# Sequence edits to a minibinder against a DUF302 protein

The target is a DUF302 domain-containing protein from Sulfolobaceae.

Target sequence: MHIVKCKFSFNECEEKIKNEIKRLNAILFTEIDHKKNAEEVGLELNKCKVLYFGNPKVGTILMQKKIEISYDLPLRVSIWEKDGETYIAYKLPSEIAKEYSIESEVLKKMDEFIQTIISSVT

Starting binder sequence: SLLPAGEQTEAERIFLELMVIILKAQGLAKDEEEAFEVYDNMSALEFGDLMAAIDENWEEYYAKRRNQ

Predicted structure:
């Protein structure tokens, strides 16, 4: 797992990542707002959100090789605030696929895809 | 053929076959070997554009391949 500092505020970092996902012709499948969920049960949490994204054809290529990788797909980033700074956590697709002993021509391109998104905000 | 063999899935075969067809049709590669070279070196934005082109052609190509 990789953790990097975003050079923007939480809200701006999230928005730029979403825009980059669209620019690269990928799909934002869903997002989970952990702070909102915590507030709904009366608990405090700093801003924290997970974005789930990718392309279904690429994900299906990996899942056809080993369906168990569905546990770790789609790709995601976690974004959170700590001590006035914004951070992003992610895993590389090749690192995920290695746990399942999967090799595919798409993995290098998937790695470059998420690295391009991360580089756009760091 | 430079296309991977053995444990390749149907989806991966279609993806790579369409990648080669599209890059040749766009004039970016003259053959399969050059198509793989272009693919290996393309940017994330170029890859995103390739994915959009694959998405446009997938159903027709899949149907054609299945009927052969």
């Amino acid at each position: 797992m990789h953790i990097v500092k975003c050079k923007f505020s939480f809200n701006e970092c999230e928005e730029k990542i979403k825009n980059e996902i669209k620019r690269l012709n990928a799909i934002l499948f869903t997002e989970i707002d952990h702070k909102k969920n915590a507030e709904e049960v009366g608990l405090e949490l700093n801003k924290c959100k997970v974005l789930y994204f990718g392309n279904p054809k690429v994900g299906t290529i990996l899942m056809q090789k080993k369906i168990e990788i569905s546990y770790d797909l789609p790709l995601r980033v976690s974004i959170w605030e700590k001590d006035g700074e914004t951070y992003i956590a992610y895993k590389l697709p090749s690192e995920i696929a290695k746990e399942y002993s999967i090799e595919s021509e798409v993995l290098k391109k998937m790695d470059e895809f998420i690295q391009t998104i991360i580089s756009s905000v760091t | 053929s430079l296309l991977p063999a053995g444990e390749q899935t149907e989806a991966e075969r279609i993806f790579l076959e369409l990648m080669v067809i599209i890059l040749k049709a766009q004039g970016l590669a003259k053959d399969e070997e050059e198509a793989f070279e272009v693919y290996d070196n393309m940017s994330a934005l170029e890859f995103g554009d390739l994915m959009a082109a694959i998405d446009e052609n997938w159903e027709e190509y899949y149907a054609k391949r299945r009927n052969q």

All structures, and the effect of each edit on binding, are computational predictions rather than measurements.

## Helix 1 and the N-terminal loop

The first candidate applies E12W/N41Y/D55E to the starting binder, which serves as the initial reference. Binder E12 lies against target I61, forms a salt bridge with K65, and hydrogen-bonds to S104 and the E105 backbone. Binder N41 grazes target K109, while binder D55 pairs with target K57. The candidate is predicted to bind far more weakly, with no reliable bound arrangement. Tryptophan cannot reproduce the glutamate's polar network, a plausible cause, although the other edits may contribute.

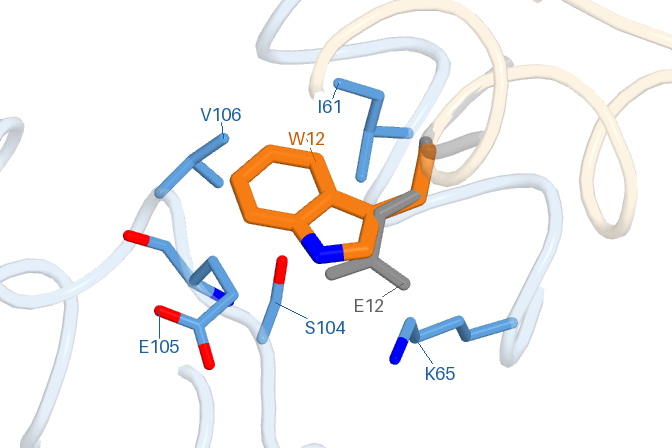
E12W near target I61, K65, S104, E105 and V106, with the variant overlaid on the earlier pose (old side chain gray, new orange, target blue). In every panel, a dashed line is a polar contact in that particular model; a bond that most other predictions lack is treated as absent in the text.

In Q8L/T9S/I21R/W58Y, binder T9 contacts target Q64 and K65, binder W58 rests on target K57, and Q8 and I21 have no lasting partners. The combination is predicted to be neutral and is not kept. S9 still touches Q64, and Y58 preserves an aromatic ring against K57. A new backbone hydrogen bond from binder E10 to Q64 may offset the one T9 made.

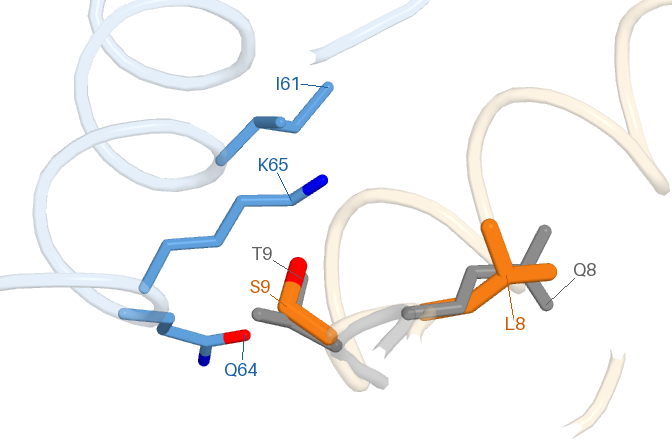
T9S and Q8L beside target I61, Q64 and K65.

T9S/I22A/Y39F again shortens T9, trims the non-contacting I22 and alters Y39, which hydrogen-bonds to the target E105 backbone and engages K109. Predicted binding is essentially unchanged, and the reference stands. F39 loses the bond to E105 but retains both the packing and the backbone hydrogen bond with K109, suggesting that the hydroxyl is dispensable here.

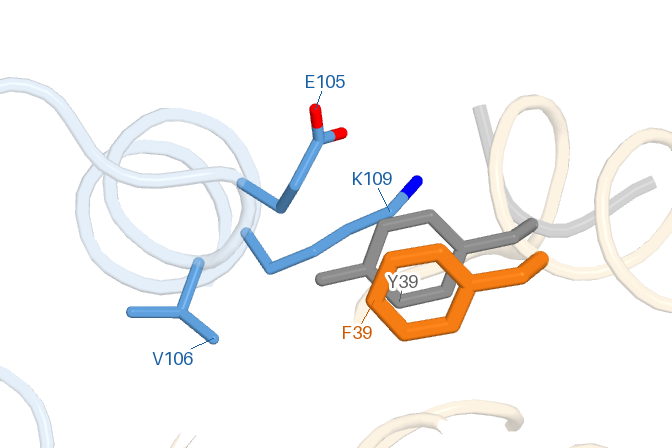
Y39F beside target E105, V106 and K109.

E12R/N41Q/I54D reverses the charge facing target K65 and changes two binder residues that only brush the target, N41 at K109 and I54 at K57. The modelled interaction gets much weaker, and no dependable pose emerges. Arginine would put a positive charge beside K65 in place of a salt bridge, though this candidate does not isolate that effect.

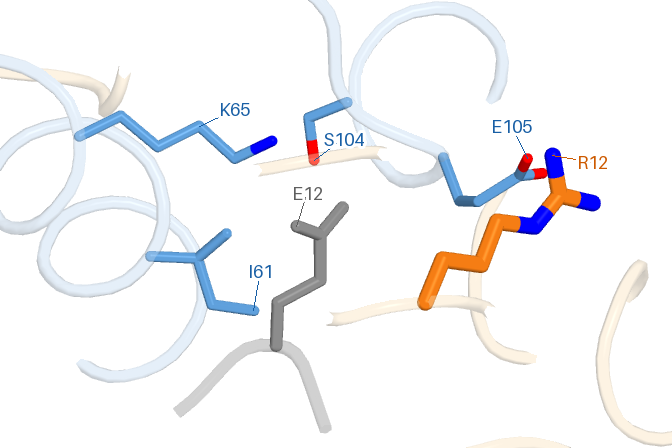
E12R among target I61, K65, S104 and E105, with the variant overlaid on the earlier pose.

## Helix 3 and its target partners

L2R/F15N/L45Y changes a free loop residue, L2, and two hydrophobic contacts: binder F15 on target I61 and V106, and binder L45 on target L24. These edits are predicted to strengthen binding, and the candidate becomes the reference. R2 forms a salt bridge with target E105. Y45 spreads across target E20, R23, L24 and T116, hydrogen-bonding to E20, while N15 keeps only I61. The added contacts at positions 2 and 45 may outweigh the reduced packing at 15.

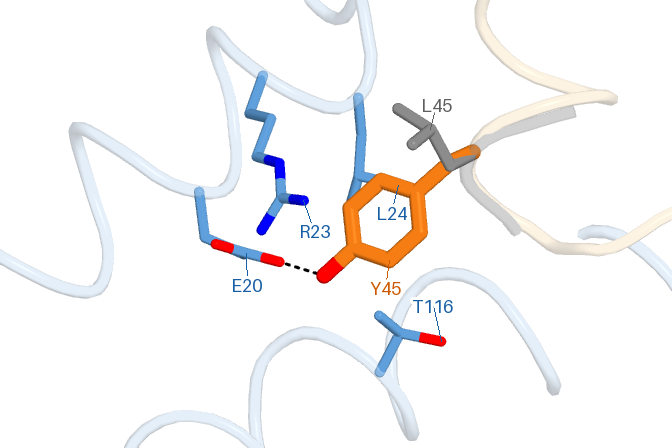
L45Y beside target E20, R23, L24 and T116.

T9S/Y45L/D49N alters T9, now only skimming target Q64, reverts the broadly contacting Y45, and neutralizes D49, which hydrogen-bonds to target N25. The candidate is predicted to bind more tightly and is carried forward. S9 hydrogen-bonds to target K65, N49 keeps the bond to N25, and L45 touches only L24. Binder E10 and N15 gain hydrogen bonds to target Q64 and the K57 backbone, respectively. These may compensate for the tyrosine, but no single edit can be credited.

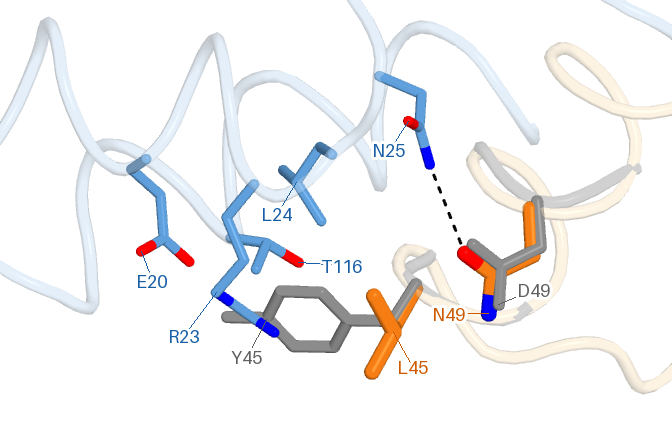
Y45L and D49N with target E20, R23, L24, N25 and T116.

I54M replaces a helix 3 residue that scarcely reaches target K57. This edit alone is predicted to improve binding and enters the reference. M54 lies against K57, as does binder M51, and binder F47 now contacts target V58. The longer, flexible methionine probably reaches the lysine's aliphatic stem more easily than branched isoleucine does.

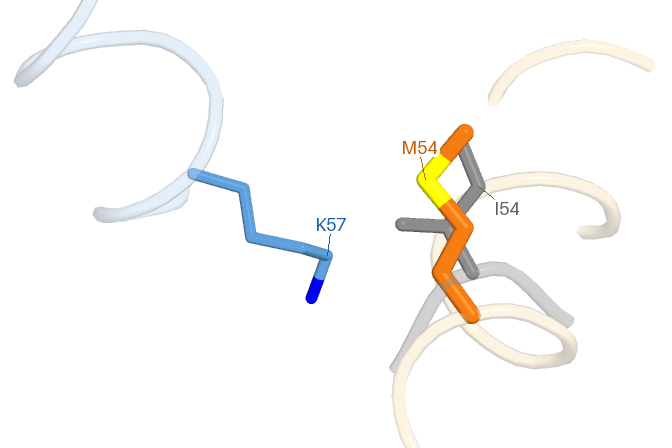
I54M beside target K57.

## Contacts along target K57 to K65

Q8Y/N15F/W58Y introduces three aromatic side chains. In the reference, binder Q8 grazes target Q64 and K65, N15 touches I61 and hydrogen-bonds to the K57 backbone, and W58 leans on K57. The set is predicted to impair binding and is dropped. Y8 hydrogen-bonds to target E105 and F15 reaches V106, but Y58 leaves the target and S9 loses its bond to K65. Weaker engagement of these two lysines may explain the result.

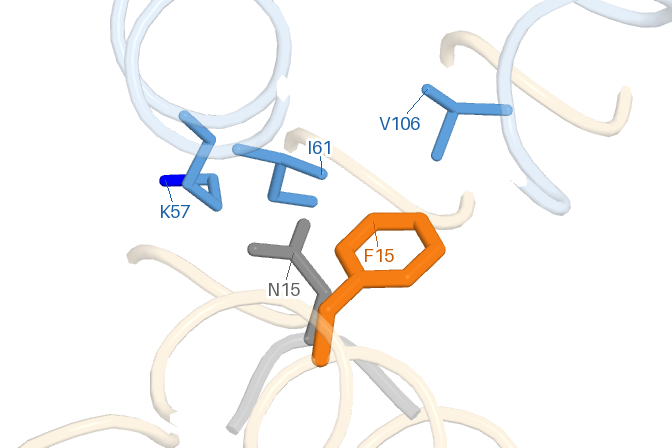
N15F with target K57, I61 and V106.

Q8K/E32K/W58Y places lysines at the marginal Q8 and the non-contacting E32, and again replaces the tryptophan on target K57. The modelled interaction gets weaker, so the reference is retained. K8 only brushes target E105, and Y58 again makes no lasting contact. Binder E12 also loses its salt bridge with target K65, a loss that new hydrogen bonds from the N-terminal loop apparently do not offset.

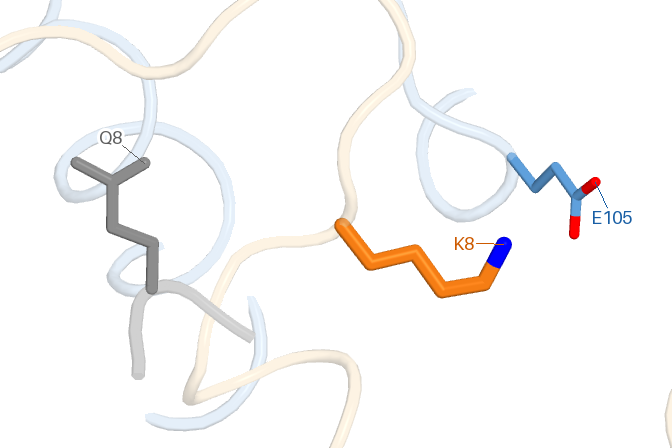
Q8K near target E105, with the earlier binder overlaid on the new pose.

E12Q exchanges a carboxylate for an amide where the binder contacts target I61, hydrogen-bonds to S104 and pairs with K65. The edit is predicted to be strongly deleterious, and the binder has no well-defined placement. Glutamine is nearly the same size as glutamate and can still form hydrogen bonds, so this isolated change points to the negative charge as the essential feature.

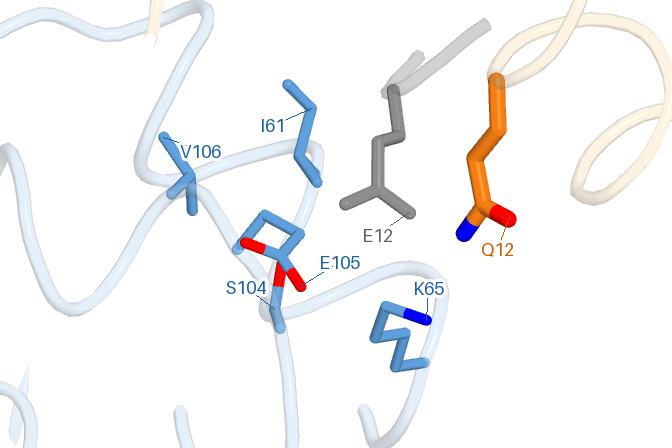
E12Q among target I61, K65, S104, E105 and V106.

N15F/M54I/W58Y changes three binder residues that all contact target K57, N15 through a hydrogen bond to its backbone and the others through packing. Binding is predicted to weaken, and the candidate is set aside. F15 covers target I61 and V106, and this time Y58 stays on K57. However, I54 hardly reaches that lysine, and the contacts of binder F47 and M51 that arrived with M54 disappear, which may account for the decline.

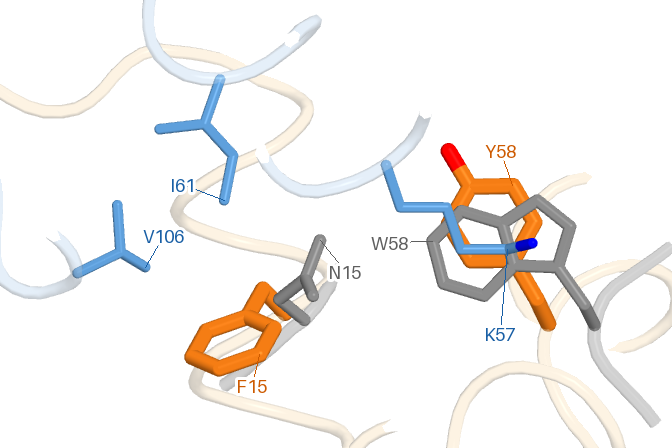
N15F and W58Y with target K57, I61 and V106.

N15F/K24V/L45E/M54I repeats the two reversions near target K57. It also changes binder K24, which has no stable partner, and binder L45, which sits on target L24. The modelled interaction gets stronger, and this candidate becomes the reference. E45 forms a salt bridge with target R23, F15 regains V106, and binder E12 and L16 recover contacts with target E105. Since the preceding candidate shares both reversions, the difference lies in L45E, K24V or the retention of W58. The new charge pair is an appealing but unproven explanation.

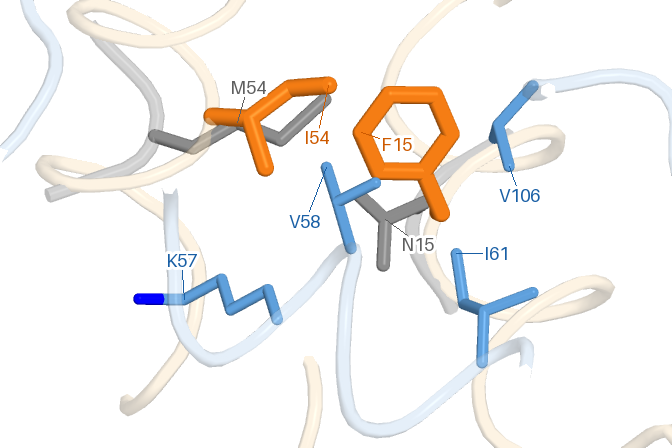
N15F and M54I with target K57, V58, I61 and V106.

## Contacts around target Q64 and E105

E10I/A11G/D40E alters the start of helix 1, where binder E10 and A11 make backbone hydrogen bonds to target Q64 and A11 nestles against T60 and I61. Binder D40 lies near the like-charged target E105 and bonds to K109 through its backbone. The candidate is predicted to bind much more weakly and is rejected. I10 barely reaches Q64, G11 keeps its backbone bond but loses the packing, and E40 behaves as D40 did. Glycine probably both leaves a gap and loosens the helix.

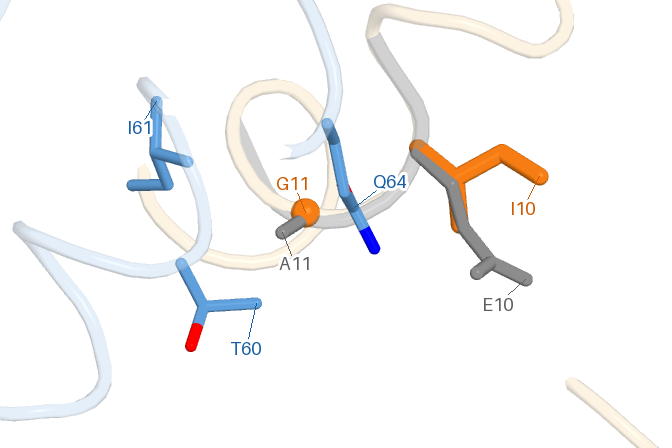
A11G and E10I beside target T60, I61 and Q64.

Q8K is next applied alone, at a loop position in only glancing contact with target Q64 and K65. It is predicted to be neutral and is not adopted. K8 is just as peripheral as the glutamine. Although the reference has since changed, this suggests that the earlier predicted loss with Q8K/E32K/W58Y owes more to the other two edits.

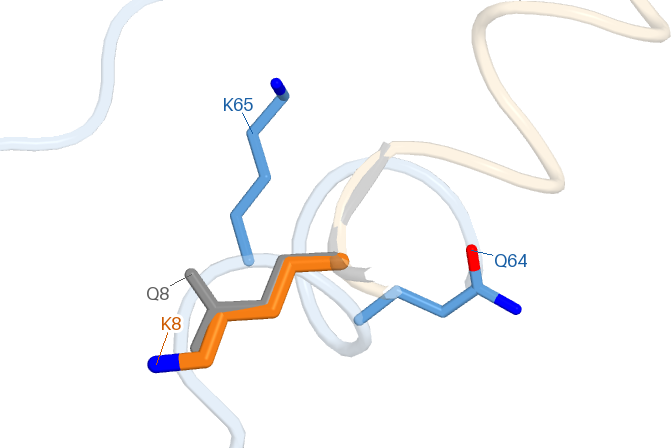
Q8K near target Q64 and K65.

R2E/E12Q/A44G changes the binder's salt-bridge partners for target E105 and K65, together with A44, which rests on target T116. The edits are predicted to weaken binding sharply, leaving the reference in place. E2 pairs with target K66 instead, and G44 only skims the surface around T116. Q12 hydrogen-bonds to K65 and E105 but cannot form the salt bridge, again suggesting that hydrogen bonding does not replace the charge.

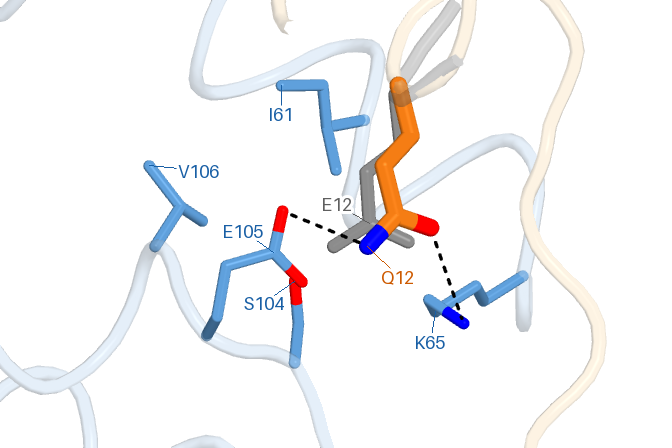
E12Q with target I61, K65, S104, E105 and V106.

E12L/Y39P/D40P/F47Y replaces the glutamate facing target K65 and three binder residues that engage target K109: Y39 and D40 through backbone hydrogen bonds, and Y39 and F47 through packing. The combination is predicted to impair binding severely and yields no credible complex. Leucine removes the polar network at position 12, and consecutive prolines probably distort the end of helix 2. Either could suffice.

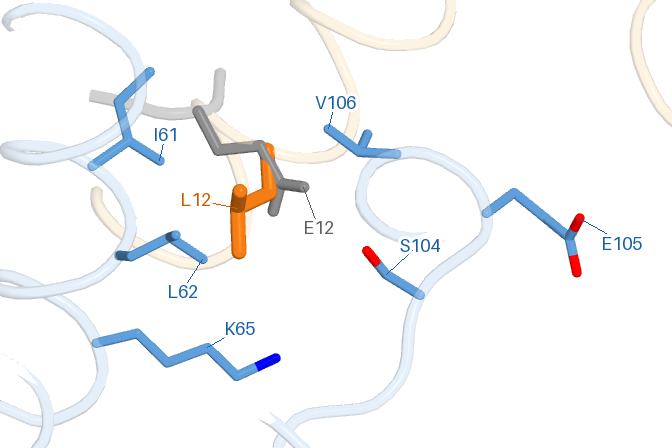
E12L among target I61, L62, K65, S104, E105 and V106.

E12V/L16N/E45W/D55N removes the acids paired with target K65, R23 and K57, and changes L16, which lies against target E105. The modelled interaction gets far weaker, again without a trustworthy pose. Losing three salt bridges together is a likely cause, although the individual contributions cannot be separated.

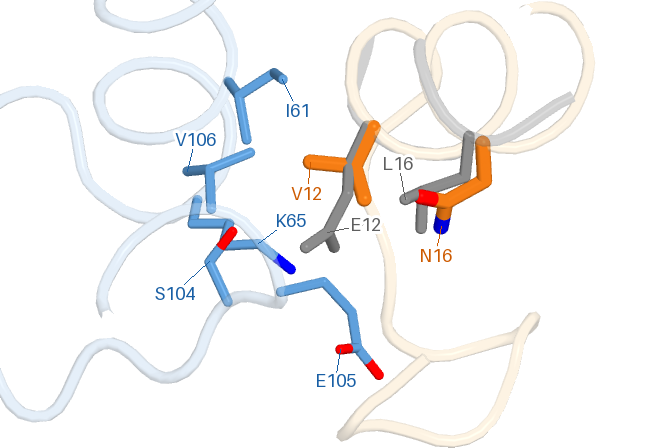
E12V and L16N near target I61, K65, S104, E105 and V106, with the variant overlaid on the earlier pose.

## The complex as a whole

The best design overall is the reference established by N15F/K24V/L45E/M54I. Its net edits from the start are L2R/T9S/K24V/L45E/D49N. It is predicted to bind much more tightly than the starting binder, with a confidently modelled interface.

Final binder sequence: SRLPAGEQSEAERIFLELMVIILVAQGLAKDEEEAFEVYDNMSAEEFGNLMAAIDENWEEYYAKRRNQ

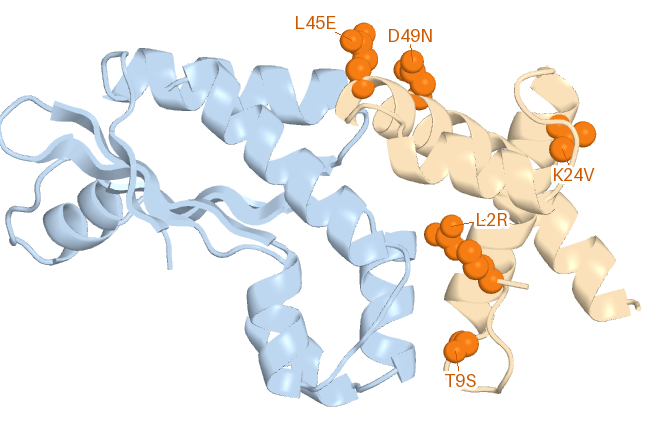
The final complex, with the target in pale blue, the binder in pale orange and side chains that differ from the start as orange spheres.

## What the target wants from a binder

The predictions most clearly favor glutamate at binder position 12, pairing with target K65 and hydrogen-bonding to S104 and the E105 backbone. Every candidate that replaces it is predicted to bind far more weakly, including the one with glutamine as its only edit. The favored design also matches charges elsewhere, with binder R2 against target E105, E45 against R23 and D55 against K57, though none of these is tested alone.

Around these pairs, the predictions favor close packing: binder A11 on target T60 and I61, F15 on I61 and V106, A44 on T116, and M51 on N55 and V58. Target K109 is held by the rings of binder Y39 and F47 and by the backbone near the end of helix 2. Target K57 suits a large nonpolar neighbor. Tryptophan at 58 holds it more consistently than tyrosine, and methionine at 54 is predicted to be beneficial in isolation, although the final design carries isoleucine.

Positions 8, 21 and 22 appear tolerant, and positions 15 and 45 accept quite different side chains in favorable combinations. The predictions argue above all against removing the charge at 12. More tentatively, because these edits come only in combinations, they disfavor glycine at 11 or 44 and proline at 39 and 40.